The target is the TrpR-like protein YerC/YecD from Katanobacteria.

Target sequence: MPRVSPRPIKKEIEKEITANLGWVFSQLKSEPAAKDFLDDFLTDEERLMLAKRLAVIYLLKEGYSYNKISEALKITPVTIGKIRLISKSGKTRTTEIFNRTGKQLSLKETLSDLGIFRKQRSR

Starting minibinder sequence: SNSSKSVADFIYLIIEALFVTYVLDLADESGSDSEEEIEKLADEAEELFDDIVDTFERNVAEENS

The predicted pose of the binder on its target:
Amino acid sequence: MPRVSPRPIKKEIEKEITANLGWVFSQLKSEPAAKDFLDDFLTDEERLMLAKRLAVIYLLKEGYSYNKISEALKITPVTIGKIRLISKSGKTRTTEIFNRTGKQLSLKETLSDLGIFRKQRSR
Amino acid sequence: SNSSKSVADFIYLIIEALFVTYVLDLADESGSDSEEEIEKLADEAEELFDDIVDTFERNVAEENS
Repeated sequence: MPRVSPRPIKKEIEKEITANLGWVFSQLKSEPAAKDFLDDFLTDEERLMLAKRLAVIYLLKEGYSYNKISEALKITPVTIGKIRLISKSGKTRTTEIFNRTGKQLSLKETLSDLGIFRKQRSR
Repeated sequence: SNSSKSVADFIYLIIEALFVTYVLDLADESGSDSEEEIEKLADEAEELFDDIVDTFERNVAEENS
């Protein structure tokens, strides 16, 4: 889990490592290659956490209640509220991507097949 | 071409998840629970993640030209 260092590094270095990360992402030419990168870069726990946070963003946009999301993903309603604020205030492509690609349909179908979210839409 | 869009979409989702994680860590360290403080932290972090996205997009565009 990346954590912000309390001791700032030189701006020159920060800019370089940030640019390198963006470049690394641009070199991942397929979904399997990107998944392999994440497997090397992150622990299993970190990958699950990131997946849960993306799912929270999606389910919030679909109108599911905090309690339903919390029950399904085992994330506190307080944290869900913070994610809502963060994704609202920033530049997020998540809604556009989900709408365009059908990924939201796949996730919704999976959760519905498992009986987790059945025809419920709430805040 | 669908594979290209799919990979870029996947990367954008990863970057969004990392951004959310980063801001949540900042909020946890500062003890921030108010909506105003959370939004302020997100605004402050946005520049860092804008740079990552801009570099990603620039390099993808150069390879596709």

Every structure here is modeled, and every verdict on binding is a prediction drawn from those models rather than a measurement.

The binder mutation Tyr12Leu is predicted to be deleterious relative to the starting design, which remains the baseline. In the binder's first helix, Tyr12 lies against target Arg93 and Ile97, whereas leucine reaches only Ile97. The aromatic ring probably offers the long arginine side chain a surface that leucine cannot.

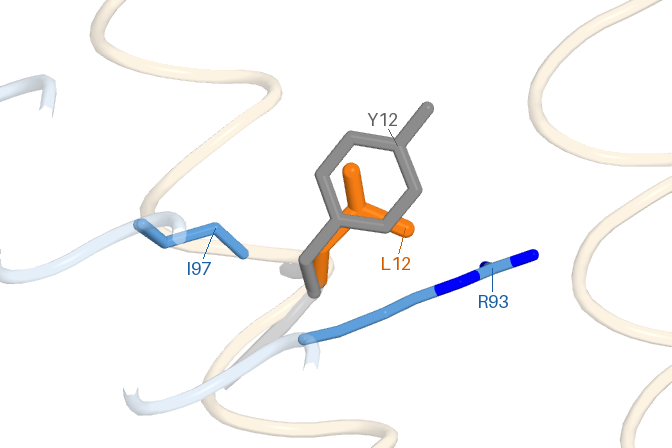
Tyr12Leu, with the old side chain in gray, the new one in orange, and target Arg93 and Ile97 in blue. Here and below, any dashes link polar atoms that lie close in one sampled model; the discussion ignores those that don't recur across predictions.

Ile38Lys, in the second helix, underperforms in silico. Isoleucine nestles against target Lys82, Leu85 and Ile86; lysine finds no stable partner, and binder Asp33 loses its salt bridge to target Lys82. A positive charge seems ill suited to a hydrophobic patch bordered by another lysine.

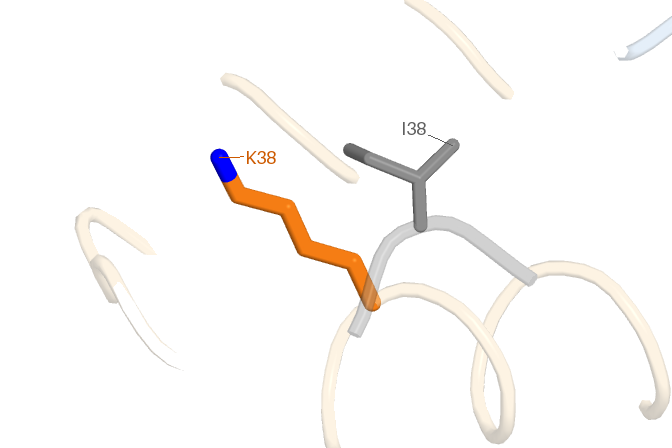
Ile38Lys, with the old binder superimposed on the new pose.

Together, Asp9Met, Phe10His and Thr21Trp are computed to be strongly unfavorable. Methionine gives up the salt bridge to target Arg100, histidine leaves target Ala34 and Leu38, and tryptophan forfeits the hydrogen bond to target Arg53. Each finds other contacts, but binder Leu13 also slips off target Thr94 and Ile97. The damage along the first helix cannot be assigned to one mutation.

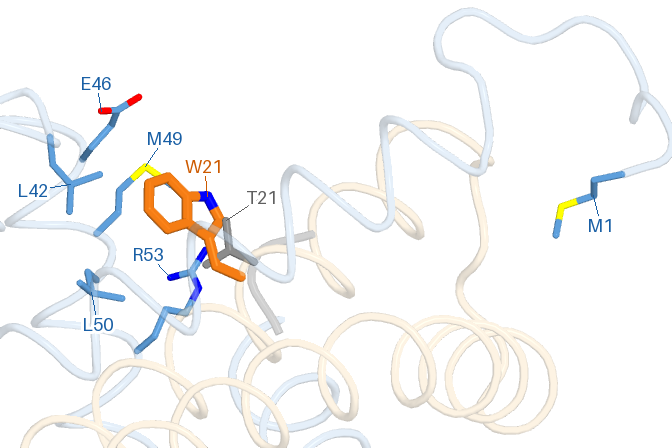
Thr21Trp near target Glu46, Met49, Leu50 and Arg53.

A design combining Tyr12Leu, Ile52Val and Asn59Glu underperforms the baseline in silico. Leu12 again misses target Arg93. In the second helix, the shorter Val52 keeps target Thr18 but loses Phe25, while Glu59 settles against target Trp23 and Ser26. Tyr12Leu is unfavorable alone, so the effects of the other two remain unresolved.

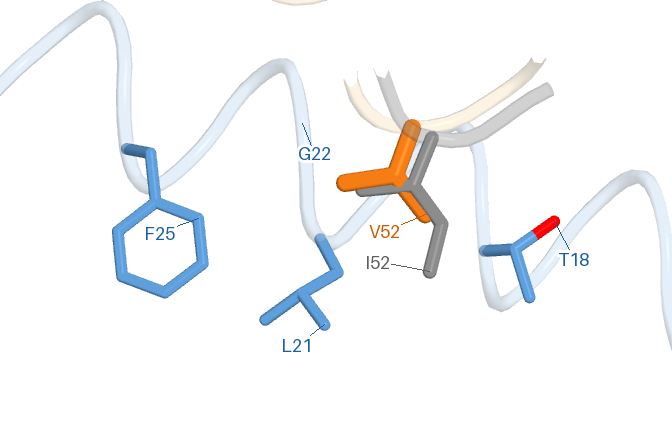
Ile52Val near target Thr18, Leu21, Gly22 and Phe25.

Phe49Asn is predicted to be neutral and is not kept. Neither side chain at this second-helix position steadily touches the target, which may explain why so large a chemical change is tolerated.

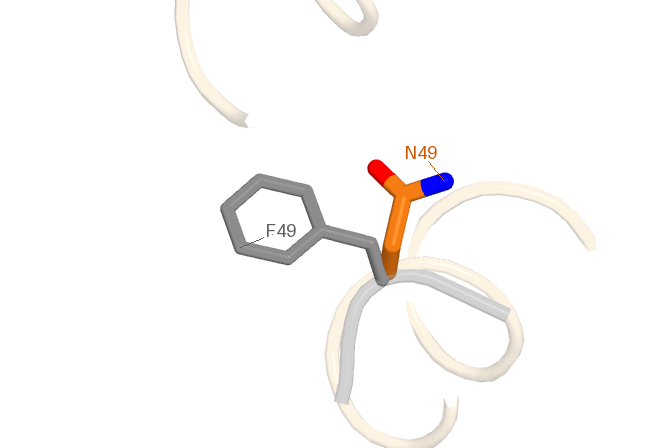
Phe49Asn, with no target residue close enough to draw.

The combination of Ala17Ile, Thr21His and Glu63His is predicted to be strongly deleterious. Ile17 retains target Leu50 and Leu54, and His21 still hydrogen-bonds to target Arg53, but binder Leu13 loses target Leu54 and Phe98. His63 gives up a hydrogen bond to target Gln27 and a salt bridge to target Lys29. Crowding along the first helix and the lost polar contacts could both contribute.

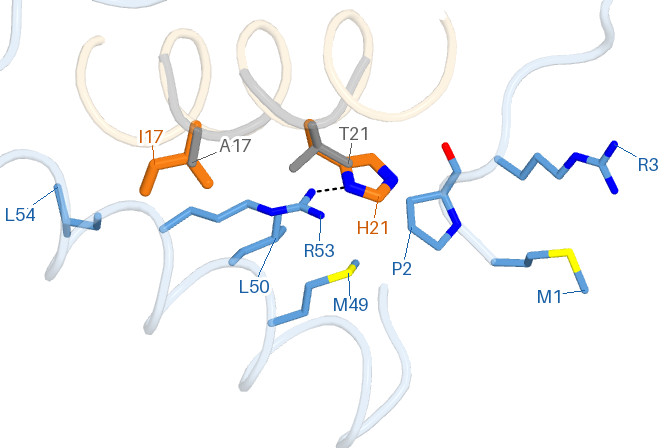
Thr21His and Ala17Ile near target Met49, Leu50, Arg53 and Leu54.

With Glu46Val, the design performs about like the baseline in silico, and glutamate stays. Both side chains only graze the target around Ser89 and Gly90. New contacts elsewhere, including a salt bridge from binder Asp51 to target Lys15, bring no clear gain.

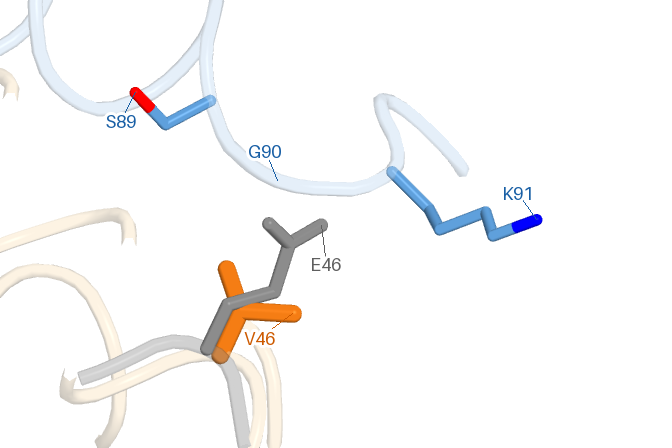
Glu46Val beside target Ser89, Gly90 and Lys91.

Leu18Val is computed to be neutral and is set aside. Either residue touches target Leu50 from the first helix, so a smaller hydrophobic group appears sufficient, even though binder Thr21 no longer rests against target Arg53.

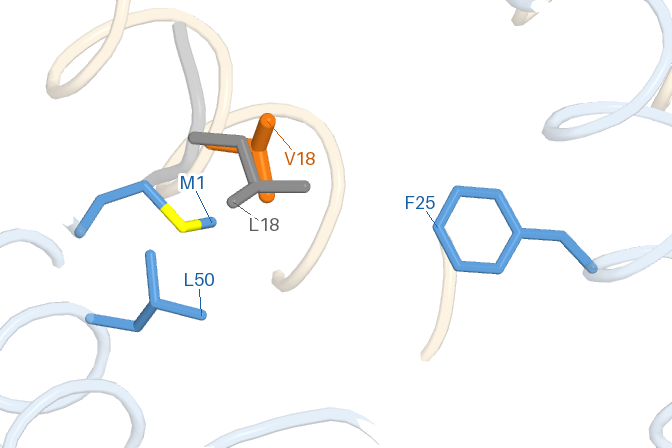
Leu18Val near target Met1, Phe25 and Leu50.

A design carrying Phe19Leu, Phe56Gln and Glu57Tyr underperforms badly in silico. Phe19 leans on target Ile86, and Phe56 covers target Gly22, Phe25 and Ser26; their replacements hardly reach these surfaces. Tyr57 stays against target Arg93 but cannot form glutamate's salt bridge. Glycine leaves room on a helix face for a flat ring, so losing Phe56 is plausibly costly, though its effect is not isolated.

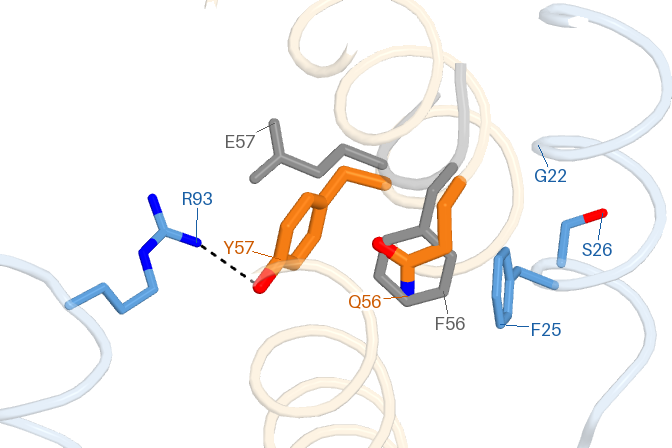
Phe56Gln and Glu57Tyr with target Gly22, Phe25, Ser26 and Arg93.

Asp43Gln is predicted to be neutral, leaving the baseline unchanged. This second-helix aspartate only brushes target Ser89, and glutamine makes no lasting contact, so little seems to be at stake.

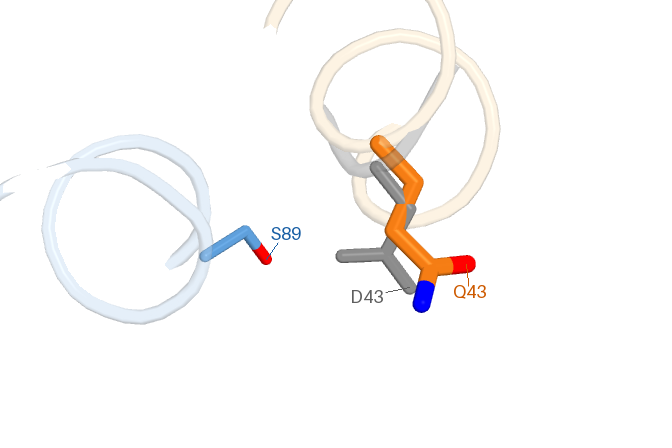
Asp43Gln beside target Ser89.

Ala17Phe is computed to be strongly unfavorable. Alanine's methyl group fits against target Leu50 and Leu54, while the ring leaves Leu54 and extends toward target Met49 and Arg53. Binder Leu18 and Leu24 lose target Leu50 and Arg53, respectively. The helices probably sit too close here to admit a ring without disturbing its neighbors.

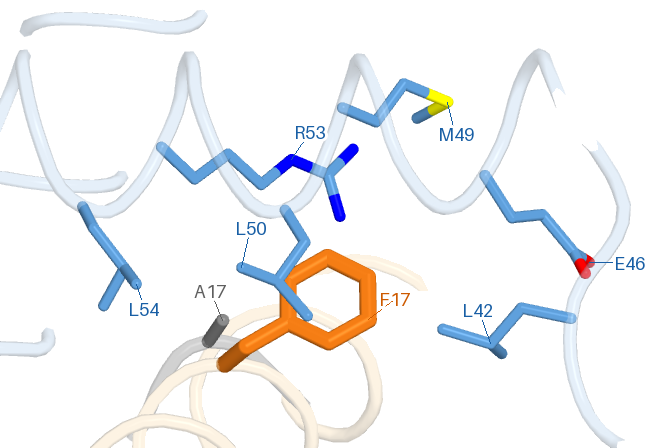
Ala17Phe among target Met49, Leu50, Arg53 and Leu54.

Glu16Asp is predicted to be beneficial, and this design becomes the baseline. From the first helix, glutamate lies against target Ile57 and Thr92. Aspartate instead sits against target Thr92 and Thr94, hydrogen-bonding to the target backbone at Arg93 and Thr94 and to the Thr94 side chain. Removing a methylene apparently places the carboxylate where the target's loop enters a helix, a setting in which backbone NH groups are often free to donate hydrogen bonds. Binder Phe19 and Ala42 also gain contacts with this loop.

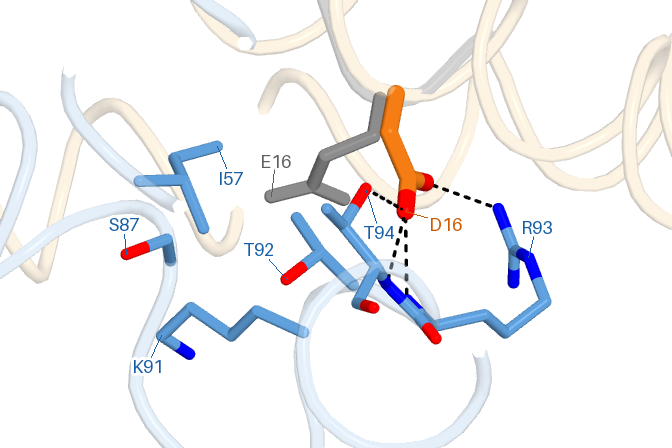
Glu16Asp with target Ile57, Lys91, Thr92, Arg93 and Thr94.

Adding Val20Ile, Ile38Ala and Ile52Lys to this baseline is computed to be highly unfavorable. Ile20 trades target Ile86 for Ile57 and Thr92, Ala38 falls short of the target patch around Leu85, and Lys52 loses target Phe25. Thinner hydrophobic coverage is a likely cause, consistent with Ile38Lys, but the three effects cannot be separated.

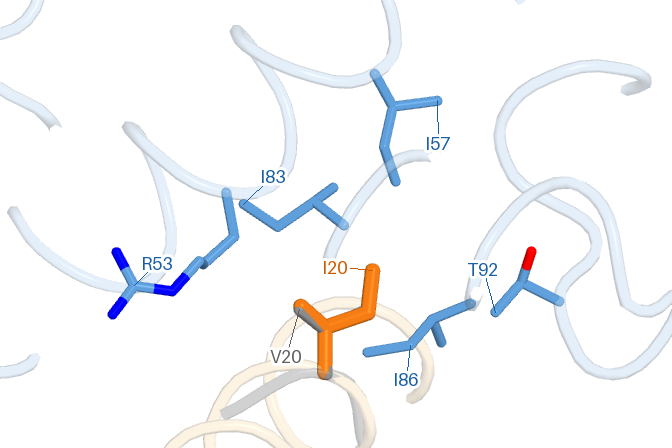
Val20Ile among target Arg53, Ile57, Ile83, Ile86 and Thr92.

The Leu13Arg design underperforms in silico. Leucine fills a largely hydrophobic pocket formed by target Leu54, Thr94, Ile97 and Phe98. Of these, arginine keeps only Leu54, turning to hydrogen-bond with target Tyr58. That bond apparently does not repay the lost packing.

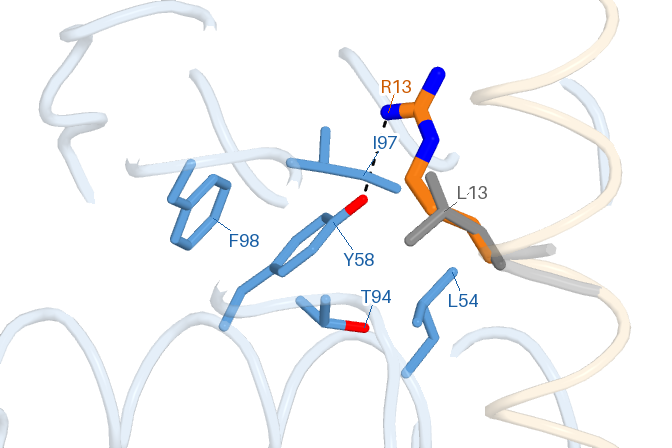
Leu13Arg with target Leu54, Tyr58, Thr94, Ile97 and Phe98.

Leu13Phe, Phe19Val and Leu24Phe, all in the first helix, are jointly predicted to be strongly deleterious. The rings at 13 and 24 touch the same target residues as the leucines, adding bulk without new partners. Val19 loses target Lys91 and Thr92 and only skims target Ile86. Shrinking Phe19 is the most visible loss, though strain from the new rings may matter too.

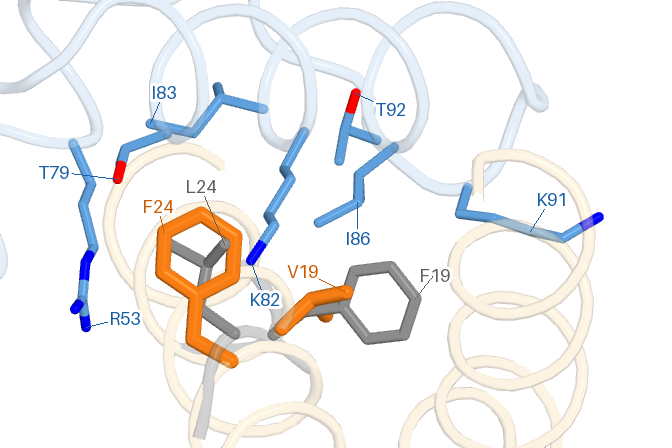
Leu24Phe and Phe19Val near target Arg53, Lys82, Ile83, Ile86, Lys91 and Thr92.

Ser3Asp is computed to make no real difference and is not carried forward. It lies in the binder's N-terminal loop, where neither residue holds a contact with the target.

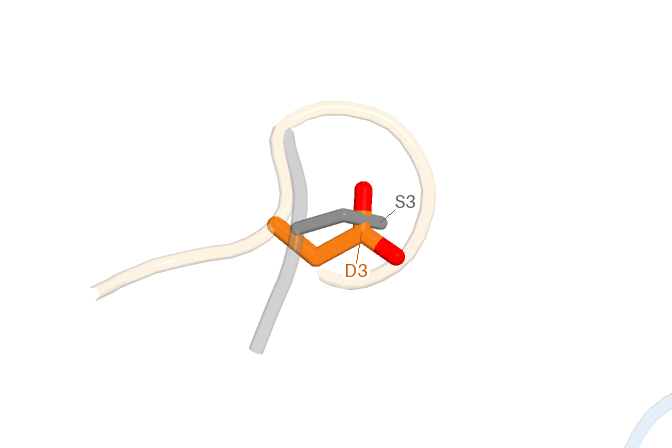
Ser3Asp, with no target residue near enough to show.

A design with Glu35Asp, Ala42Ile and Glu46Ser outperforms the baseline in silico and replaces it, so all three second-helix mutations are kept. Asp35 touches target Leu85 as glutamate does. Where Ala42 reaches only target Lys91, isoleucine spans target Ile86, Ser89 and Lys91, and Ser46 rests against that lysine, which Glu46 only grazes. The closer fit may outweigh the lost salt bridge between binder Asp43 and target Lys91, although no single mutation can take the credit.

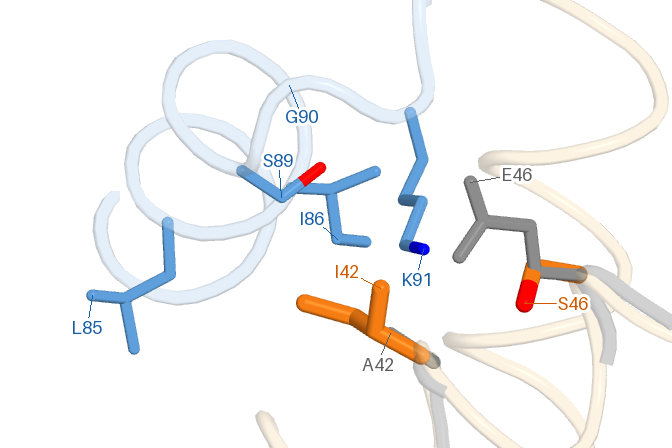
Ala42Ile and Glu46Ser with target Leu85, Ile86, Ser89, Gly90 and Lys91.

Introducing Asp16Tyr, Val20Trp and Ile52Asn is predicted to be severely deleterious. The binder cannot be placed reliably on the target, so there are no new contacts to interpret. Plausible causes are the removal of Asp16's hydrogen-bonding carboxylate, excess bulk where Val20 meets target Arg53, Ile83 and Ile86, and a polar group where Ile52 meets target Thr18, Leu21 and Phe25.

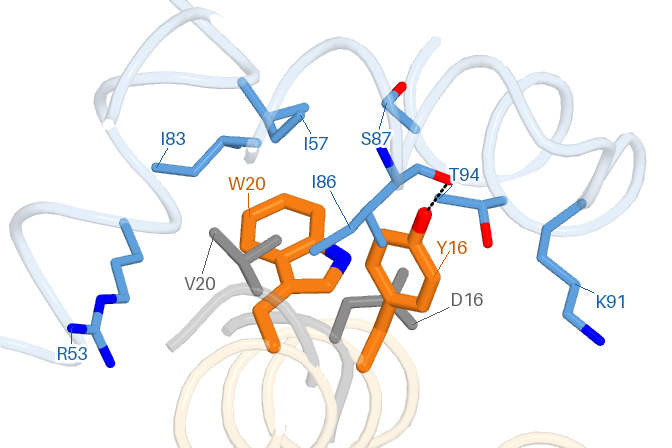
Asp16Tyr and Val20Trp with target Arg53, Ile57, Ile83, Ile86 and Thr94.

Ala17Arg underperforms by a wide margin in silico. Arginine still touches target Leu50 and Leu54, but binder Leu13, Asp16 and Val20 lose their packing against target Leu54, Thr94 and Ile83, respectively. As with phenylalanine, a large side chain here seems to unseat the surrounding helix.

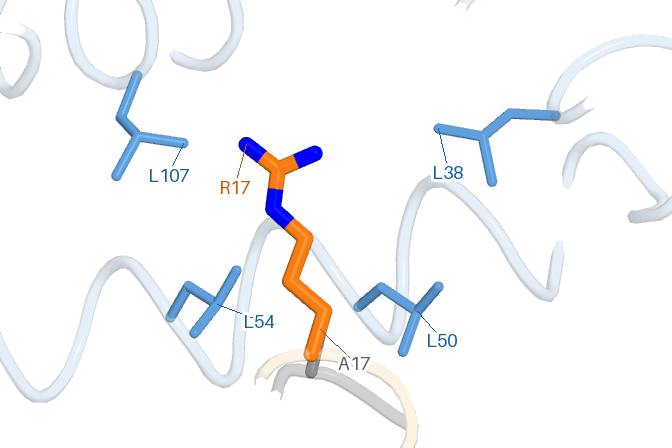
Ala17Arg among target Leu38, Leu50, Leu54 and Leu107.

The best design overall carries Glu16Asp, Glu35Asp, Ala42Ile and Glu46Ser. It is predicted to bind better than the starting design, and its interface is modeled with confidence.

Final sequence: SNSSKSVADFIYLIIDALFVTYVLDLADESGSDSDEEIEKLIDEASELFDDIVDTFERNVAEENS

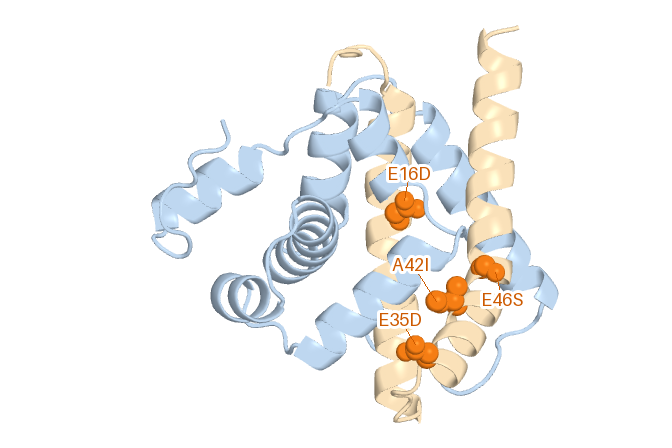
The final complex, with the target in pale blue, the binder in pale orange and the mutated side chains as orange spheres.

Against this target, the predictions favor a closely fitted, mostly hydrophobic first helix with a short polar anchor. That means aspartate at binder position 16 to meet the target backbone at Arg93 and Thr94, alanine at 17 against target Leu50 and Leu54, leucine at 13 in the pocket by target Phe98, and tyrosine at 12 beside target Arg93. On the second helix, they favor hydrophobic Ile38 by target Leu85 and, as a set, Asp35, Ile42 and Ser46 along the target stretch from Leu85 to Lys91. The binder's aromatic Phe19 and Phe56 and aliphatic Val20, Leu24 and Ile52 also look worth keeping, although the evidence comes only from combined mutations.

Binder positions 3, 18, 43 and 49 tolerate the substitutions tried, with no predicted gain. The predictions disfavor bulk at 17 and positive charge at 13 or 38 and, less certainly, large rings at 21 or the loss of the ring at 19. They tend to reward a side chain that improves the local fit while leaving its neighbors' hydrophobic packing largely in place.